# Mutating an antibody Fv against Cx9C motif-containing protein 4

Target, Cx9C motif-containing protein 4 from Endopterygota: MRPKDPCKANACMIQKCLNENNYQESACTEVIELMRLCCVKWGTKSFVCNGIKTEKPEGTKAEGIKST

Starting heavy (HC) and light (LC) chains, each numbered sequentially: VH: QVQLVQSGGEVKKPGASVKVSCKASGYTPENYVYSWVRQAPGQGLEWMGWIDFDNGDTNYEQKFQGRVTMTTDTSTGTAYMELRSLTSDDTAVYYCARGYSDPDTGYLTLIFFVWGQGTTVTVSS VL: DIQLTQSPDSLAVSLGERATINCKSSQSLLDEDDGNNDLAWYQQKPGQPPKLLIYWATYRYSGVPDRFSGSGSGTDFTLTISSLQAEDVAVYYCQQSKNYLVTFGGGTKVDIK

Folding the sequences together gives this model.
């Protein structure tokens, strides 16, 4: 068994939503955003997060961390 | 678009109970936490508690502890909120709203991406 | 319990002008594990449920127009509407969820001047 990806459950939710909505992504905004939240949290520790936008918006005050 | 569909409005007398249902259209709700939020006429939003849909864990706001019961029916995909011992102060629109429950860690994300249409409960003698 | 205080209670802003809404928390909303603040902003129009605008203080939900932005960290947060449109007339609420408890701010009504 491969190690469990921390965002695999979110990817599965997207697949279920797409299956129920004739693969219309606009109907699945909620689960797609949940994936973004997961990928912000886990970053490179999640293989399924490749290519997901994870940069913090400029309005964030990041103590000791510079925005990229 | 996913919708949370709530049961219809109700008129109740003081001392009665009300049970409101909330069902997601088209998606199995195994990874969600459902919150119930009410809004009295002309007032702000008041959180009542949440229920983790998958495992049935609940957390009630202290004001409602002892008067509220939240449940789920996984076979129908429906969440319920029951409020007992109603008074006129309980007249409000009752919303369900959902966030995420991580099935592996139990971490809850109480950001409400989807809301129900609301259920008006009127308590009058 | 964590209390949220919104200010102002109401404001009137000319079309195309900036609207600024503040939310102050009685305790820090910063989650030290992931560096995000547990604060969200919602818009509610009469007769409608709230709609999510901003989560984690600064992340704009998909489909929310770019004129909406959130800023702040810790205890002081701001929702900004950079160029007010007619459809932005609504009540705006901040919401915190630290420690799996939820509190809403009292709301800020935005009208056109």
């Amino acid at each position: 068994m491969r190690p469990k990806d921390p965002c695999k459950a979110n990817a599965c939710m997207i697949q279920k939503c797409l299956n129920e909505n004739n693969y219309q992504e606009s109907a699945c905004t909620e689960v797609i955003e949940l994936m973004r939240l997961c990928c912000v949290k886990w970053g490179t520790k999640s293989f399924v997060c490749n290519g997901i936008k994870t940069e913090k918006p400029e309005g964030t005050k990041a103590e000791g961390i510079k925005s990229t | 678009q996913v919708q949370l569909v709530q049961s219809g409005g109700e008129v109740k007398k003081p001392g009665a109970s009300v049970k409101v249902s909330c069902k997601a259209s088209g998606y199995t709700p195994e990874n969600y936490v459902y919150s119930w939020v009410r809004q009295a006429p002309g007032q702000g939003l008041e959180w009542m508690g949440w229920i983790d849909f998958d495992n049935g864990d609940t957390n009630y706001e202290q004001k409602f502890q002892g008067r509220v019961t939240m449940t789920t029916d996984t076979s129908t995909g429906t969440a319920y909120m029951e409020l007992r011992s109603l008074t006129s102060d309980d007249t409000a629109v009752y919303y369900c709203a959902r966030g995420y429950s991580d099935p592996d860690t139990g971490y809850l994300t109480l950001i409400f991406f989807v809301w129900g249409q609301g259920t008006t409960v009127t308590v009058s003698s | 319990d964590i209390q949220l205080t919104q200010s102002p209670d109401s404001l009137a802003v000319s079309l195309g002008e900036r609207a600024t809404i503040n939310c102050k928390s009685s305790q820090s909303l910063l989650d030290e594990d992931d560096g995000n603040n547990d604060l969200a902003w919602y818009q509610q129009k009469p007769g409608q449920p709230p709609k999510l605008l901003i989560y984690w203080a600064t992340y704009r939900y998909s489909g929310v127009p770019d004129r909406f932005s959130g800023s702040g960290s810790g205890t002081d947060f701001t929702l900004t509407i950079s160029s007010l449109q007619a459809e932005d007339v609504a009540v705006y609420y901040c919401q915190q969820s630290k420690n799996y408890l939820v509190t809403f701010g009292g709301g800020t009504k935005v009208d056109i001047k």

All structures and binding changes here are computed predictions for each variant, not measurements.

## 1. HC Y100T/D104A

Predicted binding after HC Y100T/D104A was much weaker than for the starting design, which remained the incumbent. In CDR-H3, HC Y100 had hydrogen-bonded to target N10 and lain against M13 and L34, while HC D104 formed a salt bridge with target K4. The variant could not be placed reliably. Losing the ring, the charge or both may have been responsible.

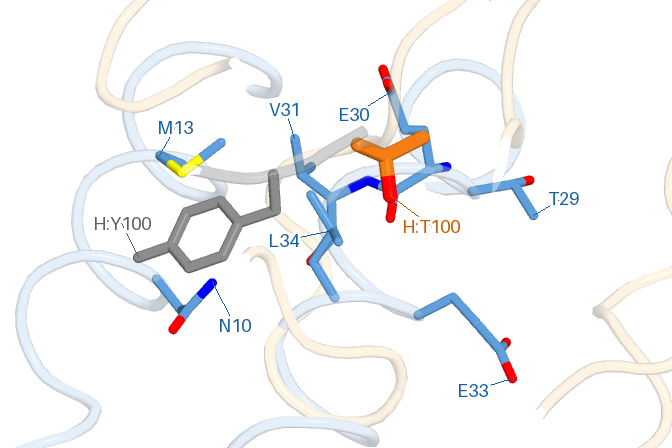
HC Y100T near target N10, M13 and L34, with the old side chain gray, the new one orange and target residues blue. Each close-up shows one of several predicted models, with close polar atoms joined by dashes; only those that persist from model to model count as bonds in the text.

## 2. HC G26Y/Y100F/F113S

The predicted outcome of HC G26Y/Y100F/F113S was a loss, and the incumbent stayed. HC G26 had only grazed target E20. Phenylalanine at HC 100 lacked the hydroxyl that could bond to target N10, and serine at HC 113 removed a ring resting on target E30, E33, L34 and L37. With no dependable pose, the cause remained unresolved.

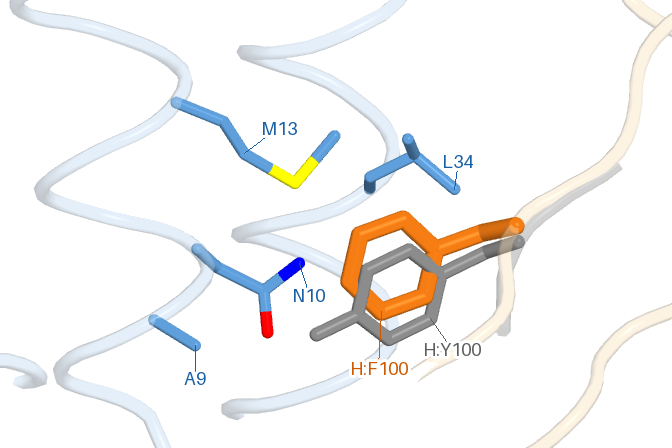
HC Y100F near target A9, N10, M13 and L34.

## 3. HC F113L

Against the target, the HC F113L form was predicted to perform better and became the incumbent. This CDR-H3 leucine kept contact with target E30, E33 and L34 but gave up L37. HC Y32 also reached target L34, while LC T58 lost target T60. A smaller hydrophobic side chain may have let the neighbouring residues settle better against this helix.

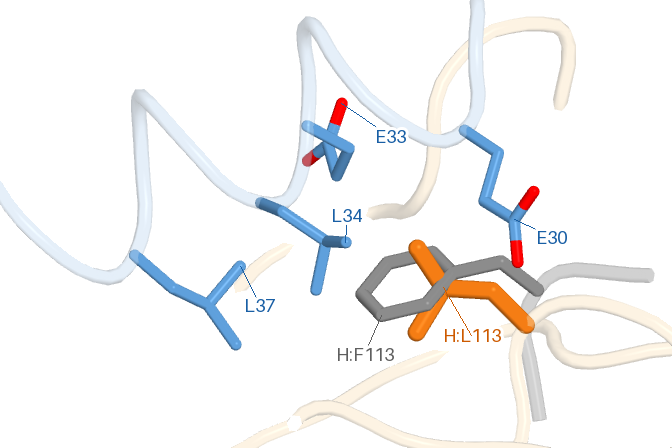
HC F113L beside target E30, E33, L34 and L37.

## 4. HC Y32F/R98N with LC N36S

The HC Y32F/R98N, LC N36S variant was expected to bind far less strongly and was dropped. Target E30 had received a hydrogen bond from HC Y32 in CDR-H1 and a salt bridge from HC R98 in CDR-H3, whereas LC N36 merely brushed target V40. No trustworthy pose emerged, plausibly because the glutamate lost both polar partners.

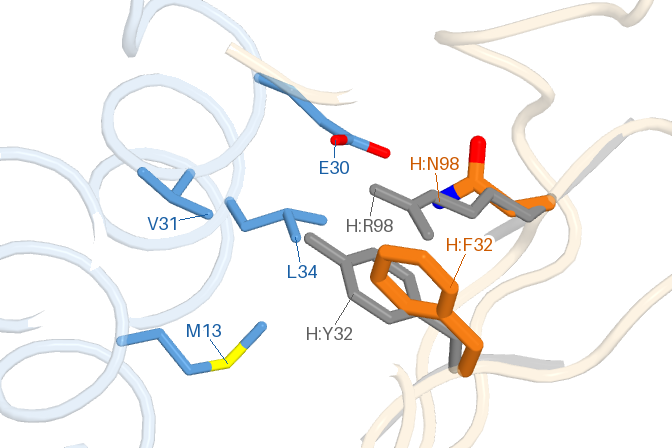
HC Y32F/R98N near target M13, E30 and L34.

## 5. HC Y32M/R98Q with LC S62G

Applied to the incumbent, HC Y32M/R98Q with LC S62G strongly disfavored predicted binding and was discarded. LC S62 had made only marginal contact with target E33. Methionine kept HC 32 hydrophobic and glutamine kept HC 98 polar, but neither offered a positive charge to target E30. The pose was again uncertain.

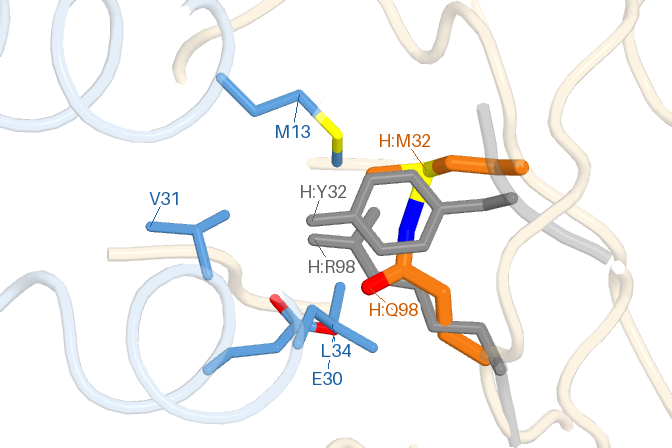
HC Y32M/R98Q near target M13, E30 and L34.

## 6. HC V114N

Predicted binding after HC V114N was reduced, so valine stayed. This CDR-H3 residue had rested against target E30, and the variant had no reliable placement. Because glutamate has a nonpolar stem beneath its charge, a small hydrophobic neighbour may have suited it better than an amide.

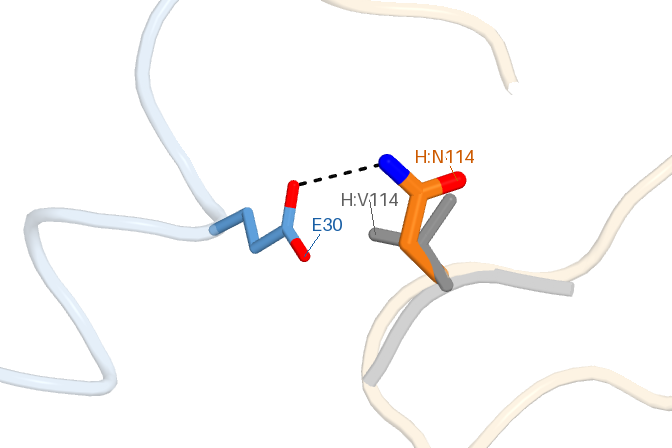
HC V114N near target E30.

## 7. HC Y27I

The outcome of HC Y27I for modelled engagement was essentially no change, and it was not kept. The CDR-H1 tyrosine had leaned on target K16, while isoleucine only skimmed C17, E20 and N21. HC Y32 also lost target L34. The ring at HC 27 therefore seemed dispensable in this background.

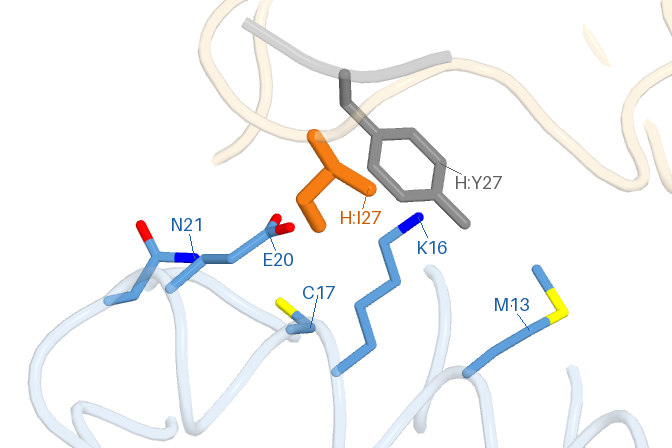
HC Y27I near target K16, C17, E20 and N21.

## 8. HC P29Y with LC D34S/T58V

The HC P29Y, LC D34S/T58V form outperformed the incumbent in the prediction and replaced it. In CDR-H1, HC P29 had no stable contact, but tyrosine lay against target K16 and hydrogen-bonded to E20 and the C17 backbone. In CDR-L2, LC V58 added target K56 to the existing P57 contact. LC S34 lost the aspartate's faint contact with target K41. The tyrosine's reach was a plausible contributor, though no mutation was tested alone.

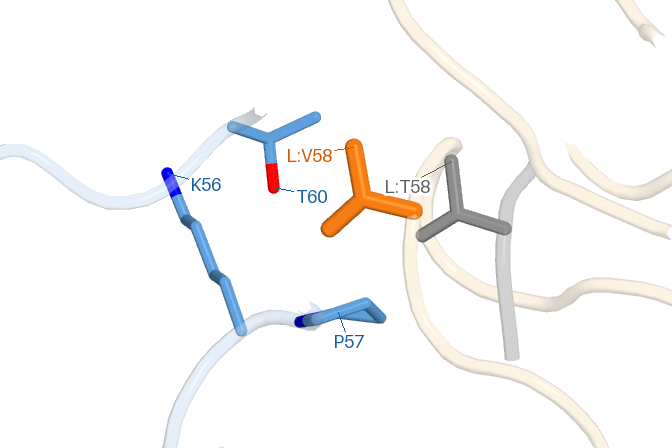
LC T58V beside target K56, P57 and T60.

## 9. HC Y32F/R98F/I111K

The HC Y32F/R98F/I111K variant was predicted to bind much less strongly and was set aside. It removed both polar partners of target E30 once more, and put a charge at HC 111, where isoleucine had lightly touched target L37. Without a credible pose, the recurring disruption around target E30 was only the leading suspect.

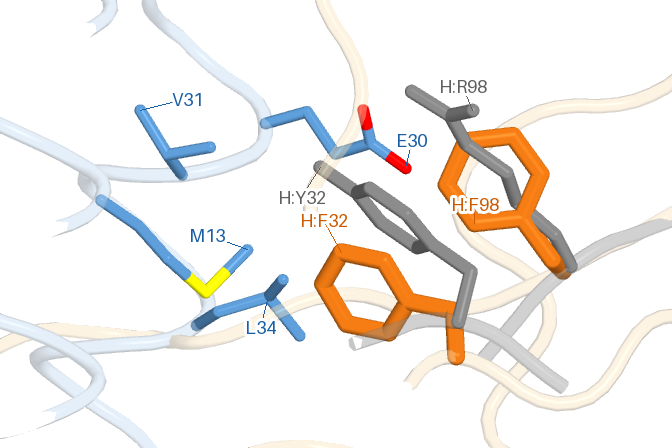
HC Y32F/R98F near target M13, E30 and L34.

## 10. HC D102N with LC N36L

Applied to the incumbent, HC D102N with LC N36L favored predicted binding, and both were carried forward. In CDR-H3, HC D102 had scarcely met target P6, whereas asparagine, which can donate hydrogen bonds, bonded to its backbone. In CDR-L1, LC L36 turned glancing contacts with target V40 and K41 into packing, as suits a nonpolar side chain.

HC D104 also shifted, trading its salt bridge with target K4 for contact with P6 and hydrogen bonds to the K8 and A9 backbone. Either mutation, or both, could have produced the gain.

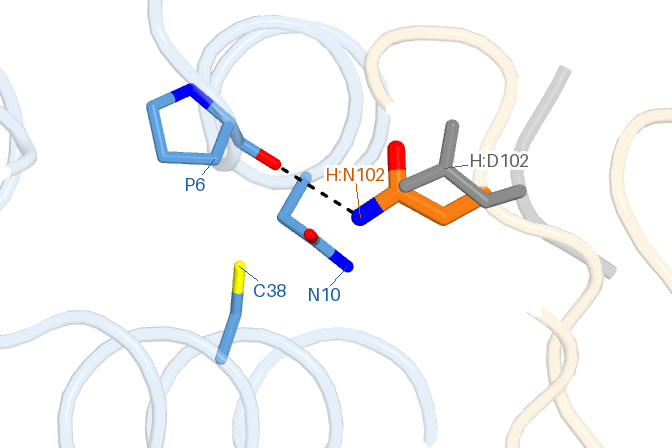
HC D102N beside target P6, N10 and C38.

## 11. HC Y27S/Y100P with LC Y55V

Predicted binding after HC Y27S/Y100P with LC Y55V fell sharply, and the incumbent held. HC S27 exchanged packing on target C17 and V31 for a hydrogen bond to E20. HC P100 retained target L34 but lost N10 and M13. In the framework, LC V55 kept target L37 but lost the hydrogen bond to R36.

Elsewhere, HC D104 lost its bond to target K8 and HC L113 slipped off target E33. New contacts, including a salt bridge from HC E30 to target K16, apparently could not offset the loss of so much aromatic surface.

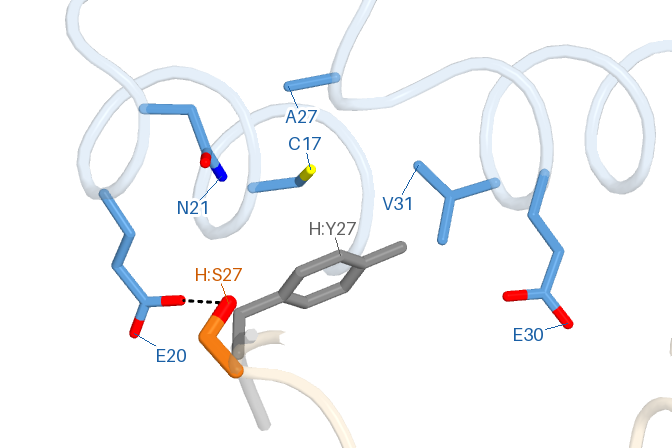
HC Y27S beside target C17, E20 and V31.

## 12. HC F112Y with LC D31N

The computed outcome of HC F112Y with LC D31N was no real change, and neither was retained. These CDR-H3 and CDR-L1 positions made no lasting target contact before or after, which probably explained the tolerance.

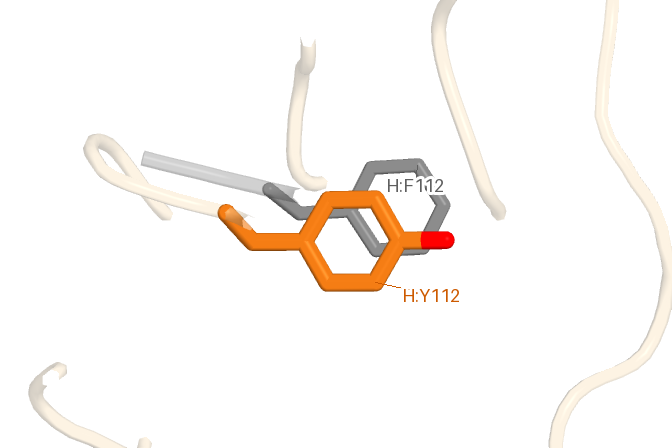
HC F112Y, with no target residue close enough to draw.

## 13. HC Y32F with LC Y55F

The HC Y32F, LC Y55F form was predicted to perform on a par with the incumbent, which stayed. HC F32 still covered target M13, E30 and L34, but without the hydrogen bond to E30. LC F55 kept target L37 and packed against R36 instead of bonding to it. HC Y100 lost its bond to target N10, while HC E30 gained a salt bridge to target K16.

The rings thus seemed to matter more than their hydroxyls. Tolerance of HC Y32F here also pointed to the loss of HC R98 as the likelier problem in variants 4, 5 and 9.

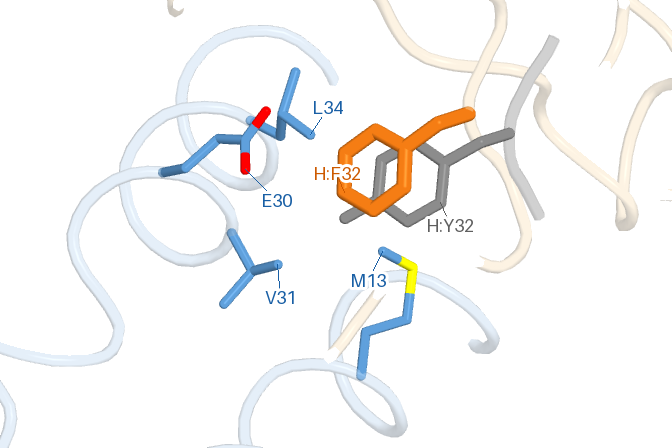
HC Y32F beside target M13, E30 and L34.

## 14. LC K98L

The LC K98L variant was expected to bind about as strongly and was not adopted. Neither side chain at this CDR-L3 position engaged the target steadily. HC Y29 picked up packing against target M13 and K16, without evident benefit.

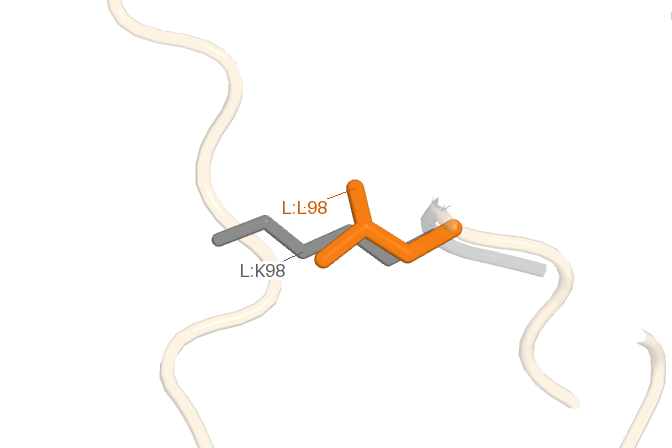
LC K98L, with no target residue close enough to draw.

## 15. HC Y27E with LC Y59S

Applied to the incumbent, HC Y27E with LC Y59S disfavored predicted binding and was rejected. HC E27 lost the tyrosine's contacts with target C17 and V31, and LC S59 in CDR-L2 barely reached target V40, which the ring had covered. HC E30 gained a salt bridge to target K16. Since isoleucine had been tolerated at HC 27, the likely cost was lost hydrophobic contact at either site, or an acid placed near target E20.

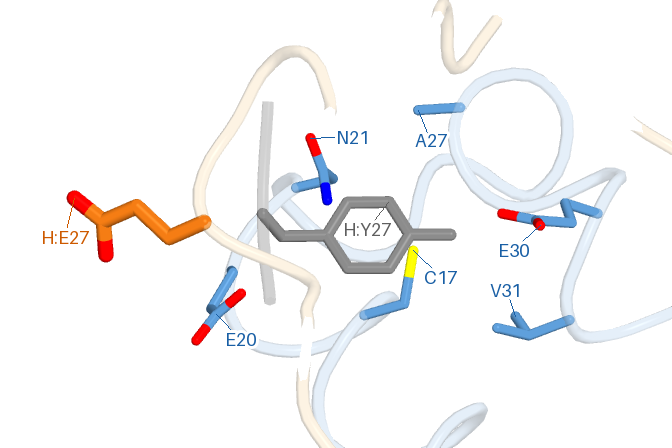
HC Y27E near target C17, E20 and V31.

## 16. HC G106E

Predicted binding after HC G106E was about the same, and glycine stayed. Neither residue at this CDR-H3 position held a target contact, so the added charge presumably had little to act on.

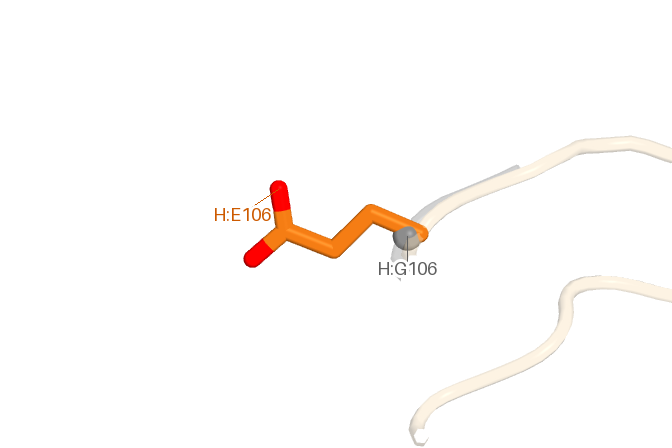
HC G106E, with no target residue close enough to draw.

## The resulting design and the target's preferences

Variant 10 was the best overall, carrying HC P29Y/D102N/F113L and LC D34S/N36L/T58V. It was predicted to bind far better than the start, with moderate confidence in the modelled interface.

Final sequence: VH: QVQLVQSGGEVKKPGASVKVSCKASGYTYENYVYSWVRQAPGQGLEWMGWIDFDNGDTNYEQKFQGRVTMTTDTSTGTAYMELRSLTSDDTAVYYCARGYSNPDTGYLTLIFLVWGQGTTVTVSS VL: DIQLTQSPDSLAVSLGERATINCKSSQSLLDEDSGLNDLAWYQQKPGQPPKLLIYWAVYRYSGVPDRFSGSGSGTDFTLTISSLQAEDVAVYYCQQSKNYLVTFGGGTKVDIK

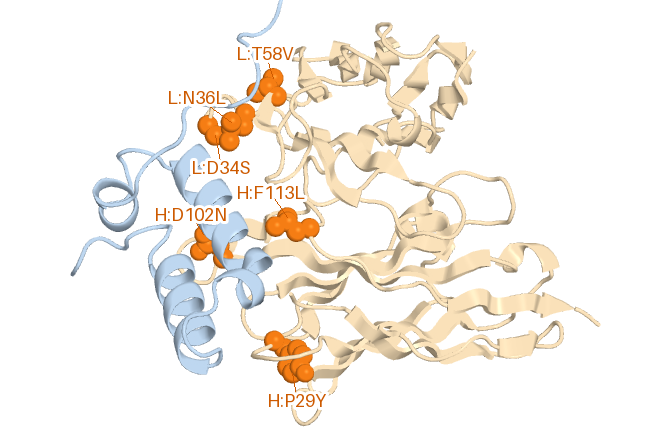
The final complex, with the target pale blue, the binder pale orange and side chains that differ from the start as orange spheres.

The predictions favored surrounding target E30 with a positive charge at HC 98, an aromatic ring at HC 32 and nonpolar side chains at HC 113 and 114. Leucine over phenylalanine at HC 113 was the only gain traced to a single mutation. Tyrosine at HC 100 covered target N10, M13 and L34, and every variant replacing it fared worse, though always alongside other changes.

Toward the target's N-terminus, the favored design offered backbone hydrogen-bond partners at HC 102 and 104. Along target L37, V40 and K41, it offered hydrophobic surface from LC L36, Y55, W56 and Y59. HC Y29 and LC V58 arrived with a gain but held no steady contact in the final model, so their roles remained uncertain.

The predictions argued against removing the charge at HC 98, making HC 114 polar, or trading several contacting rings for small or charged side chains. Mutations at positions that did not touch the target before or after offered little on their own.